The target was an aromatic-ring-hydroxylating dioxygenase from Alphaproteobacteria, or possibly one domain of it. Its site combined a helix, neighbouring strands and several loops, with hydrophobic patches set among charged side chains.

Target sequence: MSTLEKIGPAIAREGVITLQEAAEFIWREAELLDRQEYQEWLSLWLDEGLYIVPIERDQGDNAAKLNVLYDDAEMRKARVKRLKSGFSISSAPSARTVRTTSRFVLSAGDEASVEVRCAQHIVEYKFERTRVLAGDATYRLVRRAGELKMERKEVLLINSDDALWGVGYLI

Starting minibinder, 85 residues: GKGYRKKLLKFLSKKDVRSLEKYANFAMGFSPDNLDVDFILWLMIYQLKRVFGKESEAMIANPEFINALKEAIRYSWEEYLKRDQ

Modelled complex:
Amino acid sequence: MSTLEKIGPAIAREGVITLQEAAEFIWREAELLDRQEYQEWLSLWLDEGLYIVPIERDQGDNAAKLNVLYDDAEMRKARVKRLKSGFSISSAPSARTVRTTSRFVLSAGDEASVEVRCAQHIVEYKFERTRVLAGDATYRLVRRAGELKMERKEVLLINSDDALWGVGYLI
Amino acid sequence: GKGYRKKLLKFLSKKDVRSLEKYANFAMGFSPDNLDVDFILWLMIYQLKRVFGKESEAMIANPEFINALKEAIRYSWEEYLKRDQ
């Protein structure tokens, strides 16, 4: 009789979010953001999901502190609205980005949810200049009605406690 | 300059003032054609309400505080424009 630890055929256990599933979701999100598919990006979120970019590198309870970003659904929609208006007629070019995510580590979870940490590098091109924003991303992903959704995305930038100027895209 | 900082310190800790300044600097990227002071202010107030709860009501109702926030946003925009030159 096989035990739970002896996984049967290469089929993932029902309800369990695998590392590969989490990584593919995060890569899909990265592609949507670089392609500026903001409505599709919004659809990746649970309504109660939180999008957080901390200021302090050891913040503890982000809900009790000011952050660079602390967006609920209303704020995520408002921010997307501003980004979409920024692609209209403008004298300043929009930033072009390509981002990579790697080094995925599952750190916590149950049958319906998982916490995943990964490295994120965004290469930004604007005004004929290139810069890199690098950070540690932490996601909490939840399966709802057969689909993965973000319950939490937190990106701690390596320079979060310094000035962060003019980031005109979602991280 | 930074005269707004002294005004904000009447209401907020030094740490919180620095956090709002960092927030303003970051948010400049969401004003693609021109500075949208009201949008950035709305986002700041949204966070202040979350962090300070009922205590935020007195701050938000005070014109000196609101004007200092607007000054901080405008200062950040002027600095942002210099860095893009």

All structures were computed rather than measured, as was every judgment that an edit strengthened, weakened or preserved binding. Each round edited the template, meaning the best design so far.

Round 1 made K15->Y/G29->N/E79->Y. In binder helix 2, K15 formed a salt bridge with target E56 and G29 grazed the target loop around V167, while E79 in helix 5 lay against target W165. With these edits, the binder was predicted to bind much as before. The pose shifted: N29 met target L164 and made a backbone hydrogen bond with V167, but neither tyrosine found a steady partner. Gains and losses may have cancelled, and the start remained the template.

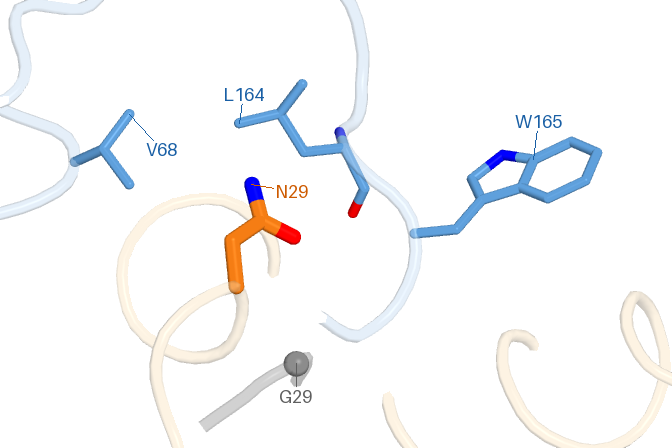
G29->N near target V68, L164 and W165, with the old binder laid onto the new pose, the old side chain gray, the new one orange and target residues blue. Here and below, any dashes link polar atoms that lie close in one sampled model; the discussion ignores those that don't recur across predictions.

Round 2 made Y46->E in helix 3, where the tyrosine hydrogen-bonded to target D72 and E74 and rested against M75. In this variant, predicted recognition of the target was better, and it became the template. Glutamate kept only the M75 contact, while binder Q47 settled against target N67. The contacts do not readily explain a gain from placing an acid near two others. Possibly the bulky ring cost more than its hydrogen bonds returned.

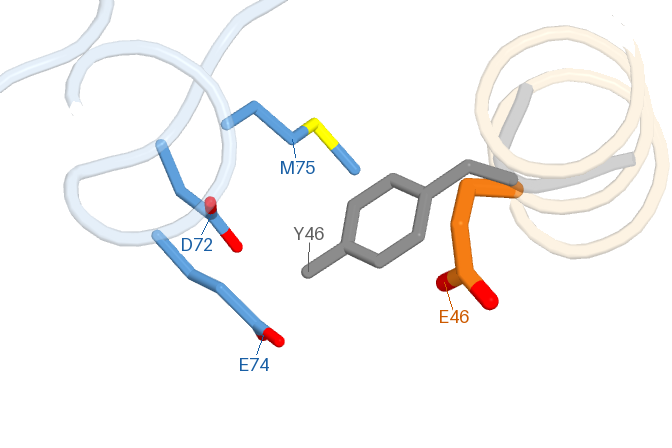
Y46->E beside target D72, E74 and M75.

Round 3 made K22->H in helix 2. The lysine touched target I55 and D161 and hydrogen-bonded to the D161 backbone. With histidine in place, modelled binding was about the same as for the template, which was retained. The ring kept both neighbours and added target D162, perhaps making up for the loss of the hydrogen bond.

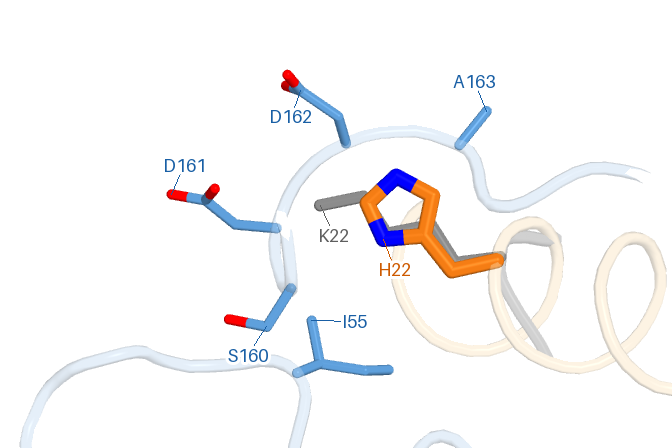
K22->H with target I55 and the S160 to A163 stretch.

Round 4 made D84->Y near the binder's C terminus, where aspartate only brushed target F127 and R129. The resulting binder was expected to hold the target as before, and the edit was set aside. Tyrosine lay against F127, but an aromatic contact so near a chain end may be too mobile to add much.

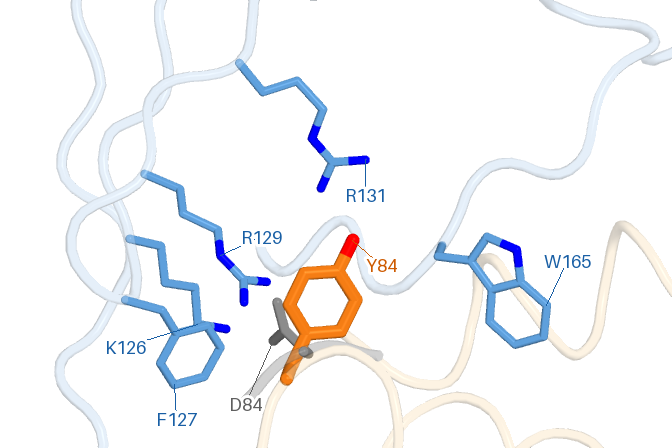
D84->Y near target K126, F127 and R129.

Round 5 made W42->F/R83->K/D84->I. Binder W42 in helix 3 covered target E74, M75 and A78, R83 leaned on target W165, and D84 skimmed target F127 and R129. Computed recognition was poorer in this variant, so the template stood. F42 reached only M75, whereas K83 kept W165 and I84 met F127. Reduced coverage of the target helix by the smaller ring is a plausible cause, though that edit was never tested alone.

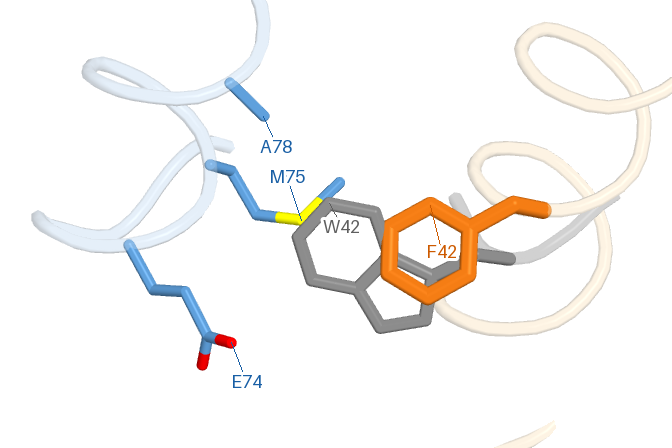
W42->F against target E74, M75 and A78.

Round 6 made K22->H/F30->Q/P32->G. Binder K22 lay on target I55 and D161, F30 on target R79, L83 and L170, and the loop residue P32 on target G86. With these edits in place, predicted binding was stronger than for the template, and all three were carried forward. Q30 kept L83 while hydrogen-bonding to target R79 and the backbones of V167 and Y169. H22 bonded to the target backbone at S160 and D162, and G32 made little contact. A glutamine amide can satisfy exposed backbone groups, and glycine may have relaxed the loop. The credit cannot be divided, although K22->H alone had been neutral.

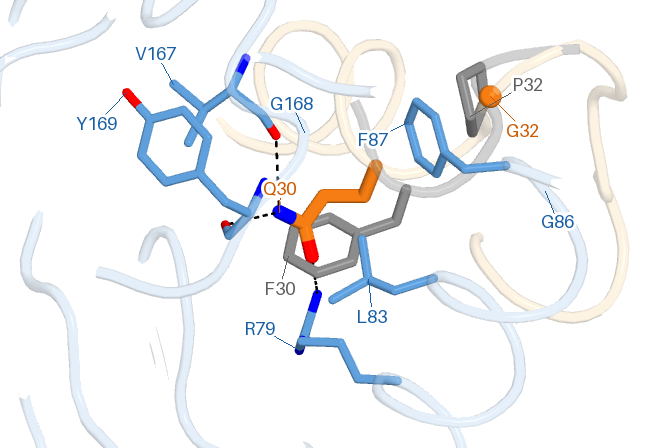
F30->Q/P32->G among target R79, L83, G86, V167 and Y169.

Round 7 made Y23->I in helix 2, where tyrosine sat on target V68. Once this edit was made, the binder was predicted to bind more tightly, and the variant became the template. Isoleucine still sat on V68. Elsewhere, binder Q47 reached target Y70 and binder D84 formed a salt bridge with target K126, while Q30 lost its bond to target V167. A compact aliphatic group may fit this hydrophobic strand better and let the rest of the binder settle.

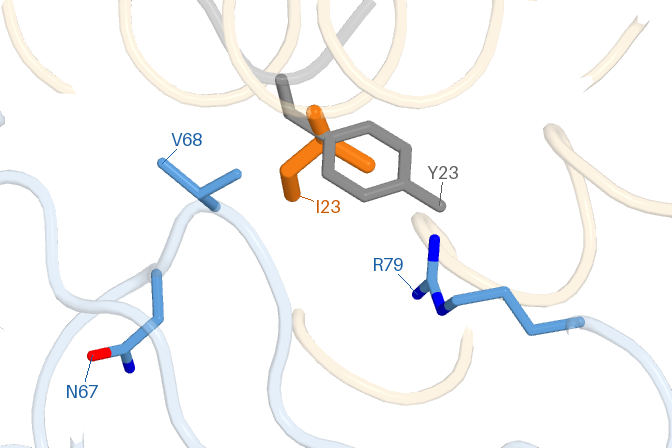
Y23->I with target N67, V68 and R79.

Round 8 made N25->Q/E79->K/D84->E. Binder N25 and E79 both touched target W165, while D84 paired with target K126 and touched F127. Modelled recognition was intact in this variant, and the template was unchanged. Q25 and K79 stayed on W165, and E84 kept the salt bridge. Tolerance of the charge reversal suggests that position 79 met the tryptophan mainly through its hydrocarbon stem.

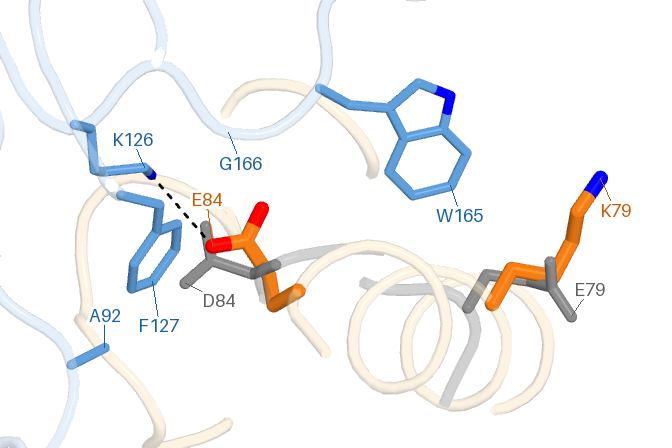
E79->K/D84->E near target K126, F127 and W165.

Round 9 made D33->S, replacing a loop aspartate that hydrogen-bonded to the backbone of target S91. With serine there, computed binding roughly matched the template, and the edit was not kept. Serine lost the bond and only grazed target I89. Water competes well for such loop bonds, which may be why the loss cost little.

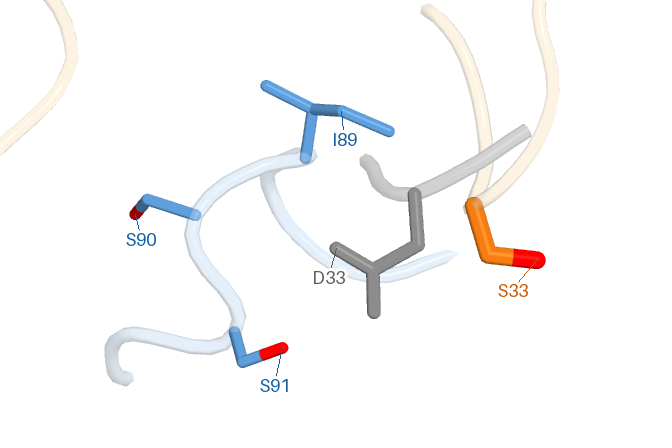
D33->S beside target I89, S90 and S91.

Round 10 made D84->T, replacing the side chain that engaged target K126 and F127. The edited binder was predicted to bind as before, leaving the template in place. Threonine gave up the salt bridge and scarcely reached F127, which suggests that this ion pair was not the main source of the gain in round 7.

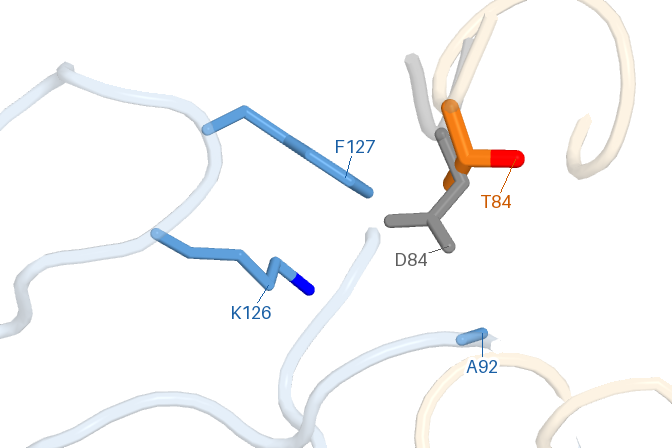
D84->T near target A92, K126 and F127.

Round 11 made K15->F/L43->V/R50->K. Binder K15 paired with target E56, L43 touched target M75, and R50 lay against target Y70 while bonding to the backbones of A63 and K65. In this variant, predicted recognition was poorer, and it was dropped. V43 and K50 largely preserved the old contacts. F15 lost the salt bridge and moved onto target L66, from which binder D16 and L20 withdrew. Disturbed packing around L66 may have contributed, but round 1 had tolerated similar losses, so the helix 3 edits remain suspects too.

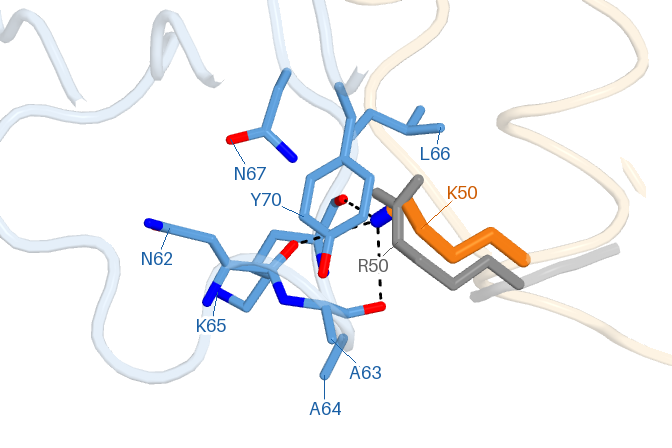
R50->K with target Y70 and the N62 to N67 loop.

Round 12 made K15->R, again at the lysine paired with target E56. With arginine in place, binding was computed to be about level with the template, which stayed. Arginine preserved the salt bridge and lay closer against E56, but also approached target K65, whose like charge may have offset any benefit.

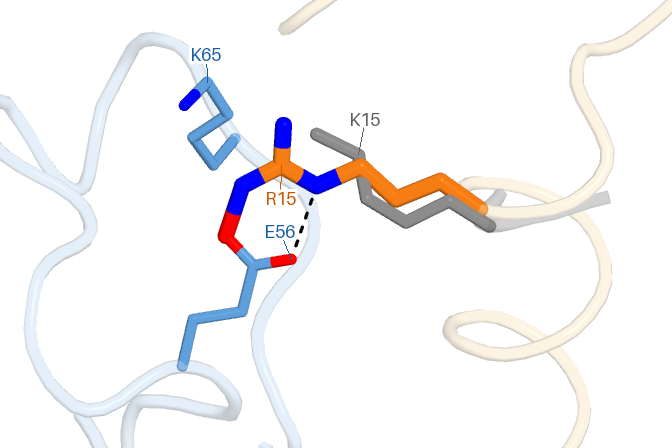
K15->R with target E56 and K65.

Round 13 made S31->A at the end of helix 2, where serine hardly reached target G86. This binder was expected to bind as before and was not carried forward. Alanine only skirted target R82 and G86, suggesting that the hydroxyl had done little at the interface.

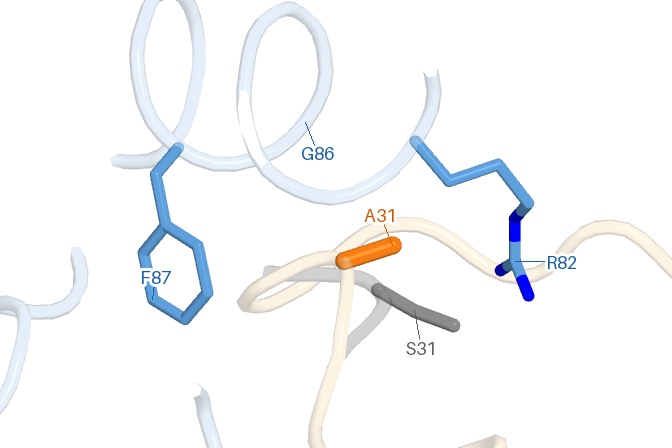
S31->A near target R82, G86 and F87.

Round 14 made L20->P/F39->S/L43->Y. Binder L20 rested on target L66, F39 spanned target A78, R79 and R82, and L43 met target M75. Predicted recognition was far poorer in this variant, and it was discarded. The pose shifted, and binder positions 16, 19 and 20 all left L66. S39 retained only R82, while Y43 made new hydrogen bonds to target Y70, D71 and R79. Proline probably distorted helix 2, but the loss of the ring at 39 or the added bulk at 43 could also have been responsible.

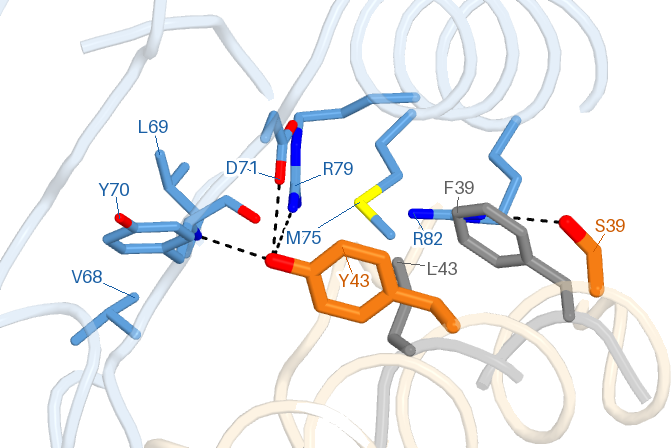
F39->S/L43->Y facing target Y70, D71, M75, R79 and R82.

Round 15 made V51->L in helix 3, where valine nestled against target A64, K65 and L66. With leucine in place, modelled binding was about the same, and the template kept its valine. Leucine touched the same residues, so this loop apparently had room for an extra carbon without rewarding it.

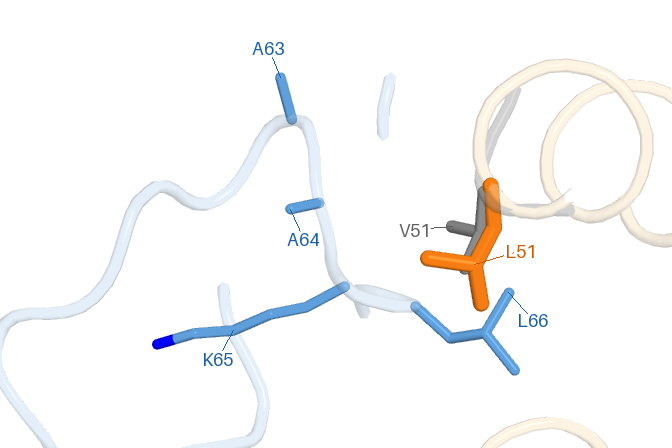
V51->L against the target loop from A63 to L66.

Round 16 made S31->T/F39->Y/E46->V. Binder S31 was at the fringe of target G86, F39 covered target A78, R79 and R82, and E46 touched target M75. With all three made, the binder was predicted to bind as before, and the template held. T31 and Y39 both lay against R82, and V46 kept M75. The tolerance of valine fits the idea that round 2 gained by shedding tyrosine more than by adding charge, though the accompanying edits leave this uncertain.

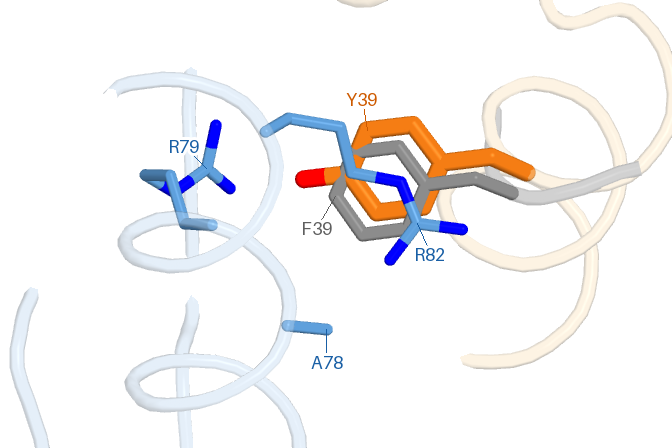
F39->Y beside target A78, R79 and R82.

Round 17 made N25->T/G29->E/Q30->F. Binder N25 touched target W165, G29 brushed target F87 and G166 to G168, and Q30 lay on target L83 while bonding to R79 and the Y169 backbone. Computed recognition was intact but no better, so the edits were not adopted. T25 added target A163, E29 pressed against G166 to G168, and F30 covered target R79, R82, L83 and L170. The broader packing may have balanced the loss of the glutamine's hydrogen bonds and of contacts made by the binder's tail.

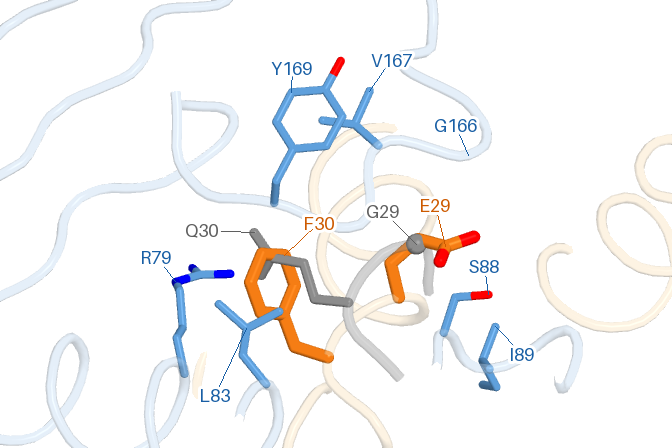
G29->E/Q30->F among target R79, L83, G166, V167 and Y169.

The best design overall was the template from round 7, carrying K22->H/Y23->I/F30->Q/P32->G/Y46->E. It was predicted to bind far better than the start, and its interface was modelled with confidence.

Final sequence: GKGYRKKLLKFLSKKDVRSLEHIANFAMGQSGDNLDVDFILWLMIEQLKRVFGKESEAMIANPEFINALKEAIRYSWEEYLKRDQ

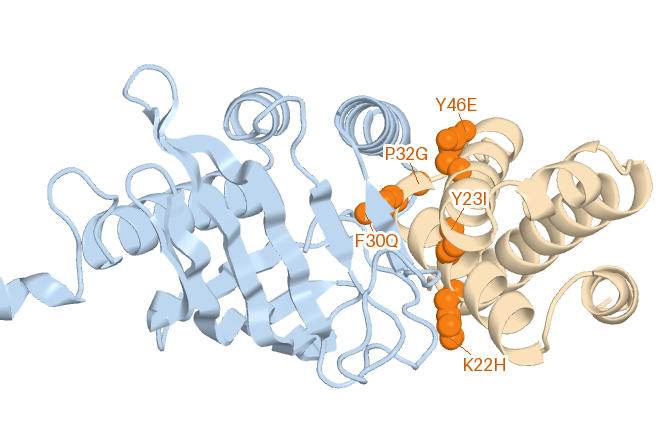
The final complex, with the target pale blue, the binder pale orange and the side chains that differ from the start as orange spheres.

The predictions favored a binder whose helices 2 and 3 carried most of the interface. On helix 2, that meant a compact aliphatic residue at 23 against target V68, with leucine at 20 on target L66. Binder F26 sat among target V68, L69, L164, V167 and I171 and looked central, though it was never varied. H22, Q30 and G32 were favored as a set, with phenylalanine at 30 workable alongside other edits. On helix 3, the better designs had an aromatic ring at 39 by target R82, and tryptophan at 42, leucine at 43 and something smaller than tyrosine at 46 around target M75. Arginine at 50 and valine or leucine at 51 met the target loop from A63 to L66, while either lysine or arginine at 15 paired with target E56.

Binder positions 31, 33, 79 and 84 accepted changes without predicted gain, and a hydrogen bond or salt bridge at the rim counted for little. The changes to avoid, each seen only in combination, were proline within helix 2, phenylalanine at 15, serine at 39, a smaller ring at 42, valine or tyrosine at 43, and lysine at 50.